Target, a bacterial ABM domain-containing protein: MPYTVSAILRVKKRYLNEFNKRIRRHARNSVTKEPGCISFEVSVADSDPQKFLLYEVYIDEDAFKTHTEMPFMIKHLKETAVMMDGELELLSFWSRVISPTK

Starting design, a 94-residue minibinder: MKNKKLSKDRSYQLAFYFLQKFIIGVSNEDSEEYEESVFKDFKKIFKEFNITIKEAQDIFENVFKFLSKLDPELAEKVDPKFKKFLKRYAKELQ

The predicted pose of the binder on its target:
Amino acid sequence: MPYTVSAILRVKKRYLNEFNKRIRRHARNSVTKEPGCISFEVSVADSDPQKFLLYEVYIDEDAFKTHTEMPFMIKHLKETAVMMDGELELLSFWSRVISPTK
Amino acid sequence: MKNKKLSKDRSYQLAFYFLQKFIIGVSNEDSEEYEESVFKDFKKIFKEFNITIKEAQDIFENVFKFLSKLDPELAEKVDPKFKKFLKRYAKELQ
């Protein structure tokens, strides 16, 4: 059963351009380098340009564990940590019930 | 308190959750306000899942070993914060 991870991050205003570059690279790394990563979507909140929603889908929970153990993941976390404006607002895990096509 | 059981997969999710919070902390001011907020969350979650001190030590020992291989300098900054939280939490259980 596909495994979904969602996170809400708040990024310091002075780091918005840099974070945008890094999160795009990170999402591409996951999708291209991890066979178990189905999708990695990043959205910005309409009402708050500093708030980002990450919505990630993996083929299963073991695939997510593999994602967290990738060297590029640890590098990404370390490099972006200074950019965070406070504590993680959300990090939650889900089993995907349905994904309609068309 | 809900009678939730800690699964092997849930243990890893919790470890990763707090690892990120600790990395953010050591990379910024690591203010007293931030640390207290993270500890409040730590207490709430560990009580909710009935995580024992021994279980918490095992969970984070594995994550620390992994982090130490990839970035030992970061691991040296993060590990003391986790140990501090465990010590504080253990005192509150007595």
């Amino acid at each position: 059963m596909p495994y979904t991870v969602s996170a809400i991050l708040r990024v310091k205003k002075r780091y918005l351009n840099e974070f945008n570059k890094r999160i795009r690279r990170h999402a591409r790394n996951s999708v291209t380098k991890e066979p178990g990563c189905i999708s990695f979507e990043v959205s910005v909140a309409d009402s708050d340009p500093q708030k980002f929603l990450l919505y990630e889908v993996y083929i299963d929970e073991d695939a997510f564990k593999t994602h967290t153990e990738m060297p590029f993941m640890i590098k990404h976390l370390k490099e972006t940590a200074v950019m965070m404006d406070g504590e993680l607002e959300l990090l939650s895990f889900w089993s995907r019930v349905i994904s309609p096509t068309k | 308190m809900k009678n939730k059981k800690l699964s092997k997969d849930r243990s890893y999710q919790l470890a990763f959750y707090f690892l990120q919070k600790f990395i953010i902390g050591v990379s910024n001011e690591d203010s007293e306000e931030y640390e207290e907020s993270v500890f409040k969350d730590f207490k709430k979650i560990f009580k909710e899942f009935n995580i024992t001190i021994k279980e918490a030590q095992d969970i984070f020992e594995n994550v620390f070993k992994f982090l130490s291989k990839l970035d030992p300098e970061l691991a040296e900054k993060v590990d003391p914060k986790f140990k501090k939280f465990l010590k504080r939490y253990a005192k509150e259980l007595q």

The site comprised a helical surface of the target between Glu61 and Val82, a loop from Met84 to Leu91, and the strand residues Tyr3 and Phe93. Helix 1 of the binder supplied most of the contacts, supported by helices 2 to 4. All structures and outcomes were computed, and none came from experiment.

## Mutant 1

F16H replaced a helix 1 phenylalanine that rested against target Phe64, Thr68, Met73 and Leu77. The mutant scored below the starting design and could not be placed reliably on the target. The smaller, more polar histidine probably suited this largely hydrophobic patch less well.

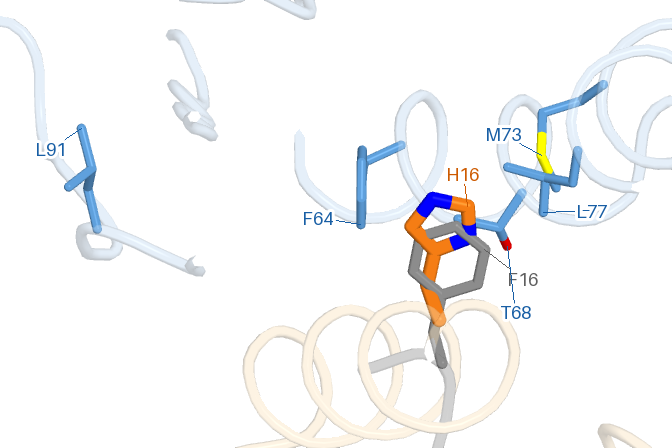
F16H near target Phe64, Thr68, Met73 and Leu77, with the old side chain gray, the new one orange and target residues blue. These views use one predicted model apiece and draw its polar contacts as dashes; the discussion ignores those that don't recur across predictions.

## Mutant 2

Y12S+K21S+Y34N altered Tyr12, which lay against target Lys65, along with Lys21 and Tyr34, which met target Glu87 through a salt bridge and packing, respectively. It ranked worse than the starting design, with an uncertain binding mode. Shortening three side chains may have removed too much contact surface, but their effects could not be separated.

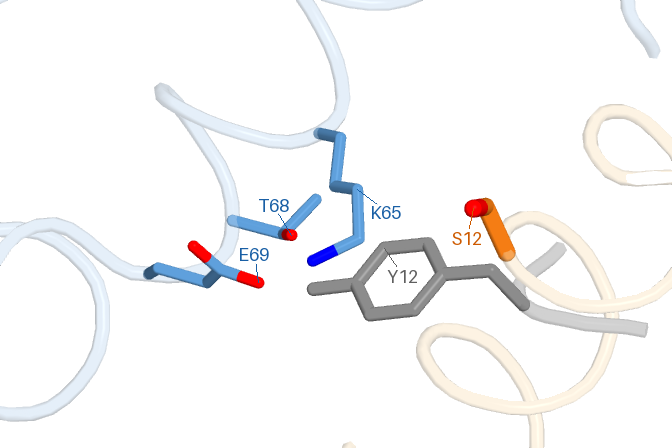
Y12S beside target Lys65, Thr68 and Glu69.

## Mutant 3

D9N neutralized a helix 1 aspartate that touched target Glu61 and shared the negative charge of both that residue and nearby Asp62. The mutation was predicted to be tolerated, without a clear gain, and was not kept. Asn9 formed a hydrogen bond to Glu61, but relieving this repulsion was apparently not enough by itself.

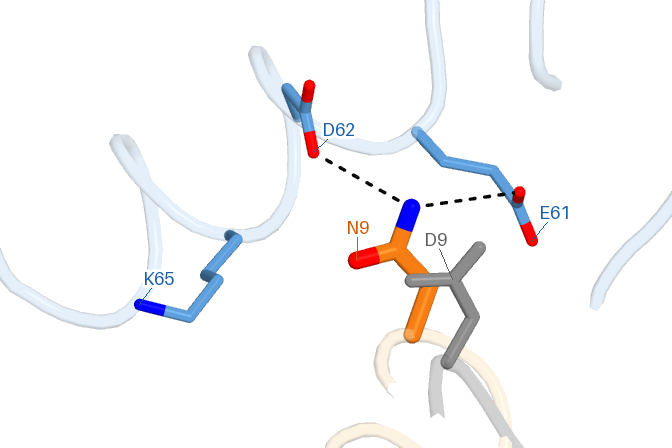
D9N beside target Glu61, Asp62 and Lys65.

## Mutant 4

V38F+L67F+L70I changed Val38 in helix 2, which had no consistent target contact, and two helix 3 leucines. Both touched target Ile74, and Leu70 also reached target Pro71. Predicted affinity fell sharply, and no dependable complex emerged. The added rings may have crowded the interface or the binder's own core.

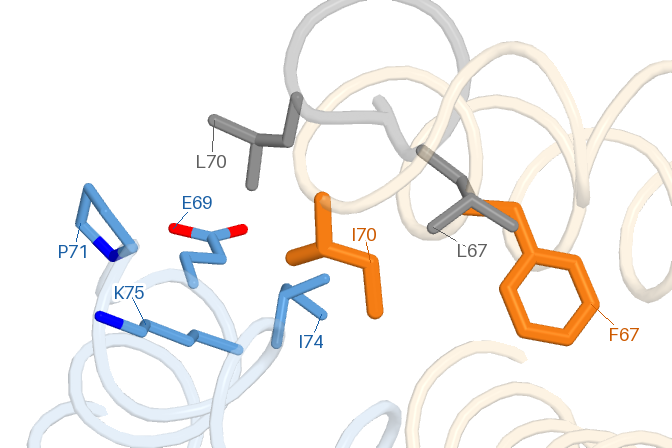
L70I and L67F, overlaid on the earlier pose, near target Glu69, Pro71, Ile74 and Lys75.

## Mutant 5

D9S+Y12I+I24R spanned helix 1. Asp9 had faced the target's acidic pair, Tyr12 its Lys65, and Ile24 its Ala81, Met84 and Leu88. The mutant scored above the starting design and became the current lead.

Ser9 hydrogen-bonded to target Glu61, while Ile12 fitted against Glu61, Phe64 and Lys65. Arg24 retained the Ala81 and Met84 contacts and bonded to the backbone of target Gly86. Binder Lys8 also gained a salt bridge to Asp62, although some contacts of binder Phe16, Tyr17 and Asn28 lapsed. Broader packing and a better charge match were plausible causes, but no single mutation could be credited.

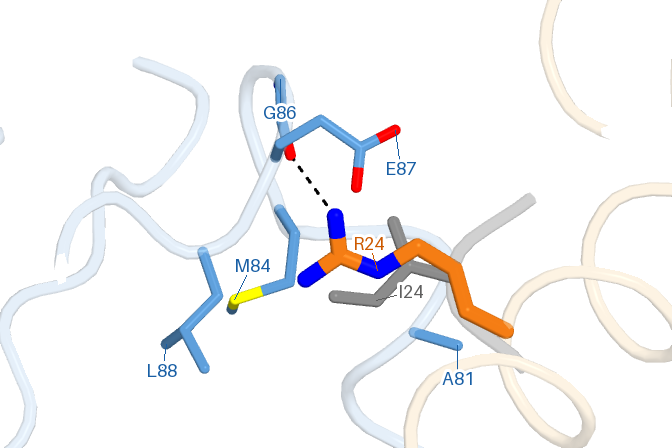
I24R among target Ala81, Met84, Gly86, Glu87 and Leu88.

## Mutant 6

I12V+L19F+L70V affected three aliphatic contacts: Ile12 with target Glu61, Phe64 and Lys65, Leu19 with target Ile74 and Leu77, and Leu70 with target Pro71. It ranked far worse than the current lead, and its placement was unresolved. The valines may have left gaps, or the phenylalanine may have been too bulky.

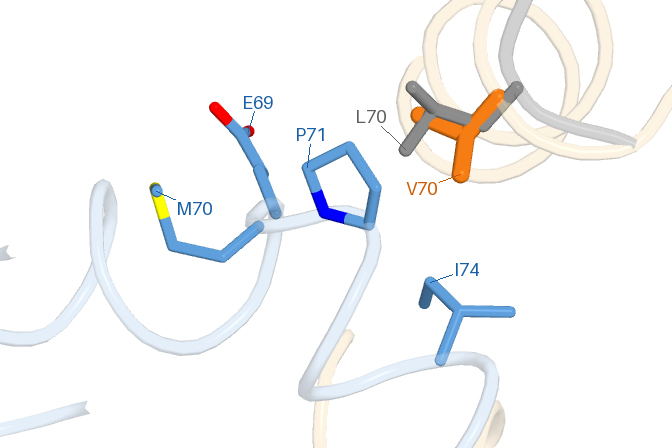
L70V near target Glu69, Met70, Pro71 and Ile74.

## Mutant 7

In K8E+N28D+S37T, the original Lys8 had touched target Glu61 and paired with Asp62. Asn28 had only grazed target Ala81 and Val82, and Ser37 target Glu87. The combination was predicted to be highly damaging. The binder shifted, none of the new residues held a contact, and binder Lys21 lost its salt bridge. Placing a negative charge opposite two acidic residues was a likely contributor.

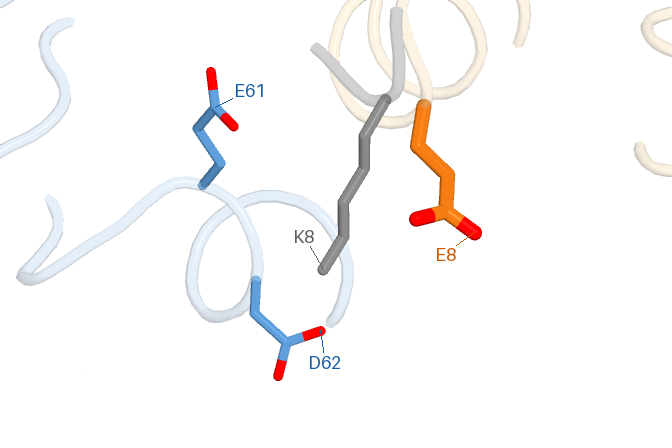
K8E opposite target Glu61 and Asp62.

## Mutant 8

Q13Y replaced a helix 1 glutamine that hydrogen-bonded to target Tyr3 and lay against Phe93. This mutant scored far below the current lead and yielded no trustworthy pose. A large, rigid ring probably could not reproduce the amide's bond in the available space.

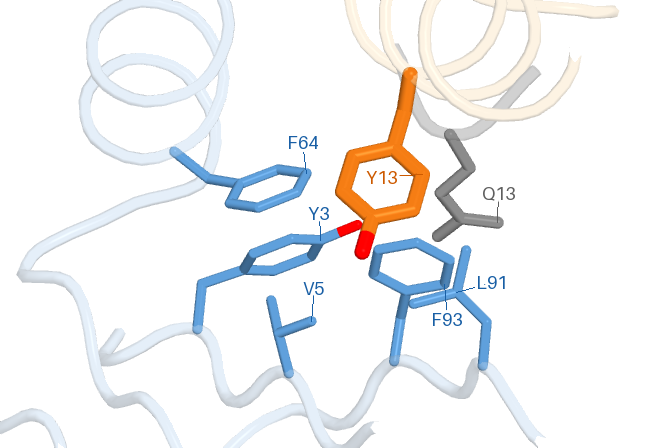
Q13Y, overlaid on the earlier pose, near target Tyr3, Phe64, Leu91 and Phe93.

## Mutant 9

K8Y+I12V+L19F changed the lysine paired with target Asp62, the isoleucine against target Glu61, Phe64 and Lys65, and the leucine against target Ile74 and Leu77. A large fall in predicted affinity followed.

In a displaced pose, Tyr8 bonded to target Thr68, Val12 met Phe64 and Phe93, and Phe19 moved onto Leu77 and Ala81. These contacts apparently did not compensate for losing the salt bridge, the bond from binder Gln13 to Tyr3, and the packing of binder Phe16 against Phe64 and Met73.

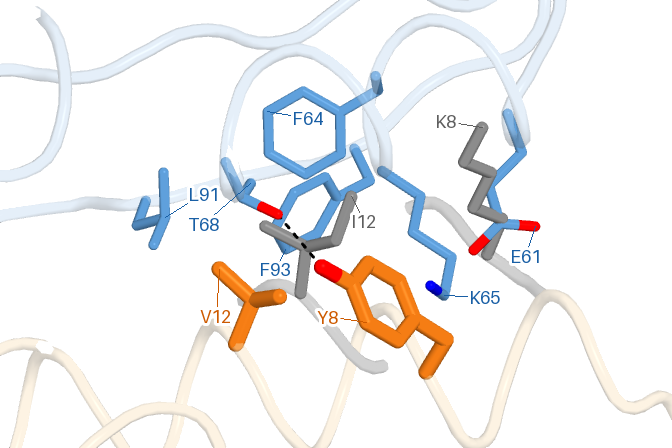
I12V and K8Y near target Glu61, Phe64, Lys65 and Thr68, with the old binder overlaid on the new pose.

## Mutant 10

L19F alone enlarged the helix 1 residue facing target Ile74 and Leu77. It ranked far worse than the current lead, with no reliable placement. The ring probably did not fit this space in the original pose, which could also account for much of the loss in mutants 6 and 9.

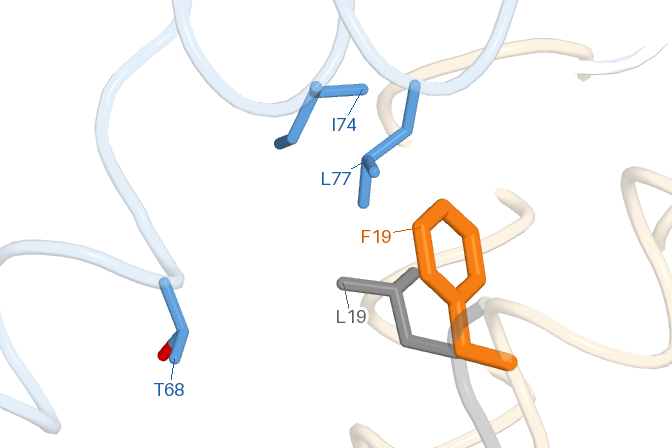
L19F near target Thr68, Ile74 and Leu77.

## Mutant 11

Y34E replaced a helix 2 tyrosine that only brushed target Glu87. Predicted affinity was essentially unchanged, and the mutation was not retained. Glu34 made no lasting contact, while binder Ile23 and Asn28 gained contacts elsewhere. Position 34 appeared peripheral.

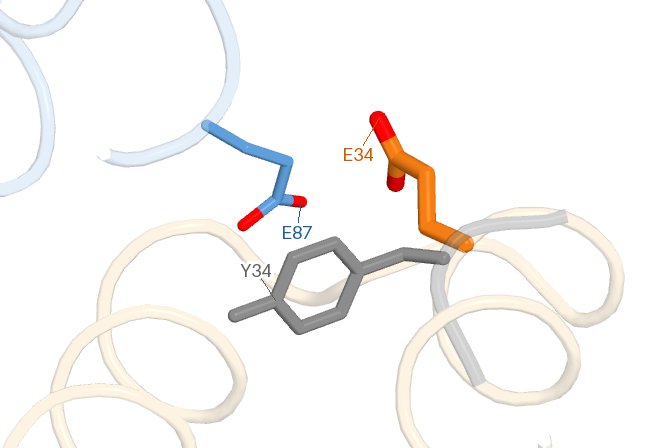
Y34E near target Glu87.

## Mutant 12

L74P exchanged a helix 4 leucine that leaned on target Lys78. The mutation was predicted to be severely damaging, and the binding mode became uncertain. Proline lacks a backbone NH and may have distorted the helix as well as removing the leucine's packing.

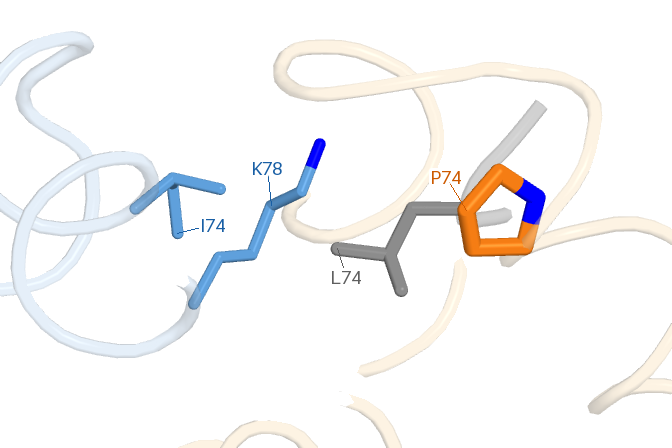
L74P, overlaid on the earlier pose, near target Ile74 and Lys78.

## Mutant 13

S27G removed a helix 1 side chain in marginal contact with target Lys78 and Ala81. The mutant scored below the current lead. Gly27 made no stable contact, although binder Gln20 and Arg24 gained polar links to target Glu89. The contacts did not explain the decline, which may have reflected glycine's tendency to loosen helices.

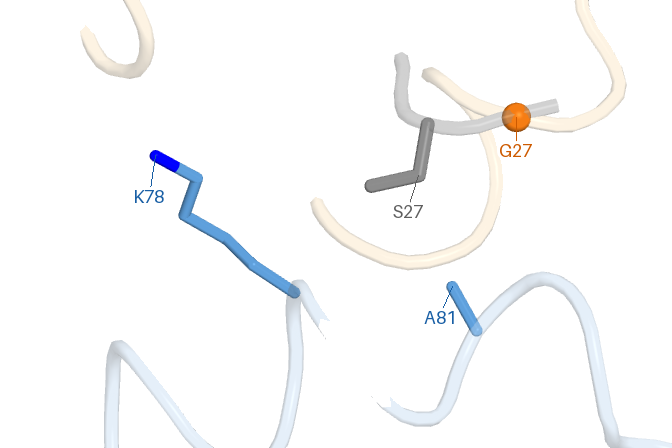
S27G near target Lys78 and Ala81.

## Mutant 14

D71G replaced the aspartate in the loop after binder helix 3, which formed a salt bridge with target Lys78. Predicted affinity dropped steeply, and the complex could not be modelled with confidence. Both the lost charge pair and a more flexible loop could have contributed.

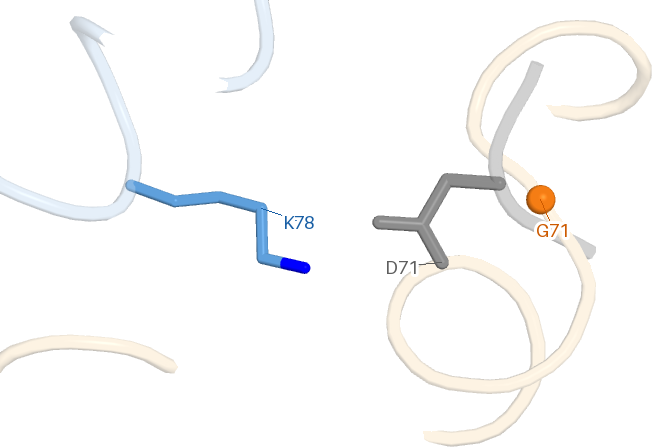
D71G, overlaid on the earlier pose, near target Lys78.

## Mutant 15

K21A shortened a helix 1 lysine that formed a salt bridge with target Glu87. It was predicted to be advantageous and became the current lead, carrying forward the mutations of mutant 5.

Ala21 touched target Leu88, and binder Tyr17 settled against Leu90 and Leu91, bonding to the backbone of the latter. Binder Ser9 lost its bond to Glu61. The small side chain probably let the helix and the target loop fit more closely, outweighing the exposed salt bridge.

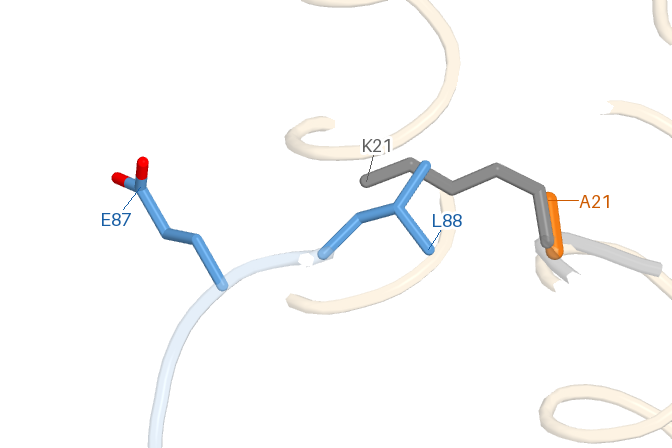
K21A beside target Glu87 and Leu88.

## Mutant 16

K8R+F16H+L70V changed Lys8, which met target Glu61 and Asp62, Phe16, now against target Thr68, Met73 and Leu91, and Leu70, against target Pro71. The mutant ranked worse than the current lead.

Arg8 kept the salt bridge but lost the Glu61 packing, His16 traded Met73 for Phe64, and Val70 added a contact with target Ile74. Binder Asn28 lost its backbone bond to Ala81. Histidine was a plausible cause, given mutant 1, but was not isolated here.

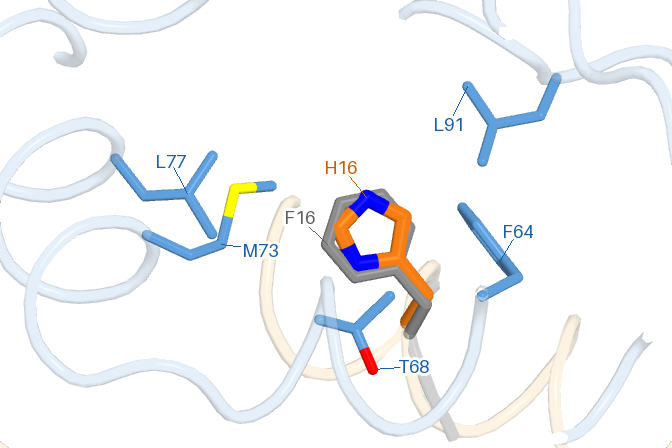
F16H near target Phe64, Thr68, Met73, Leu77 and Leu91.

## Final design and target preferences

The best design was mutant 15, D9S+Y12I+K21A+I24R, which ranked far better than the start and had a confidently predicted interface.

Final sequence: MKNKKLSKSRSIQLAFYFLQAFIRGVSNEDSEEYEESVFKDFKKIFKEFNITIKEAQDIFENVFKFLSKLDPELAEKVDPKFKKFLKRYAKELQ

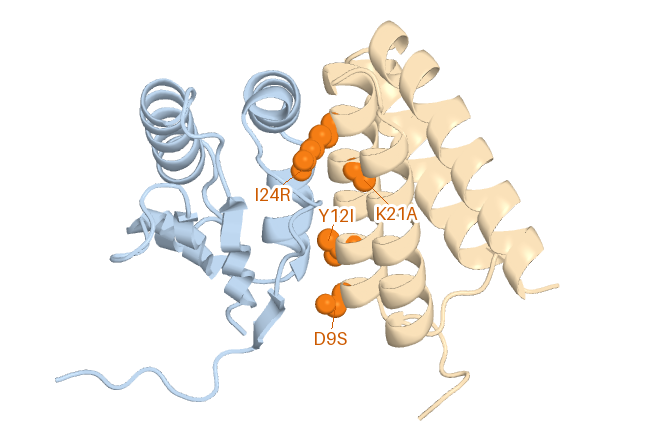
The final complex, with the target pale blue, the binder pale orange and side chains differing from the start as orange spheres.

The predictions favored a hydrophobic center on binder helix 1, with phenylalanine at 16 and leucine at 19, flanked by Ile12 and Ile23. Polar anchors surrounded it: glutamine at 13 for target Tyr3, aspartate at 71 for target Lys78, and a positive residue at 8 for target Asp62. Along the target loop, they favored alanine at 21, with Tyr17, Gln20 and Arg24 bonding to the backbone. Binder Phe66, Leu67, Leu70 and Leu74 supplied supporting packing. Support for Lys8, Ser9, Ile12 and Arg24 came only from combined mutations.

The predictions disfavored aromatic rings at binder positions 13 and 19, histidine at 16, glycine at 27 or 71, proline at 74 and, less certainly, an acid at 8. The salt bridge to target Glu87 was dispensable, and close packing against that loop appeared to matter more.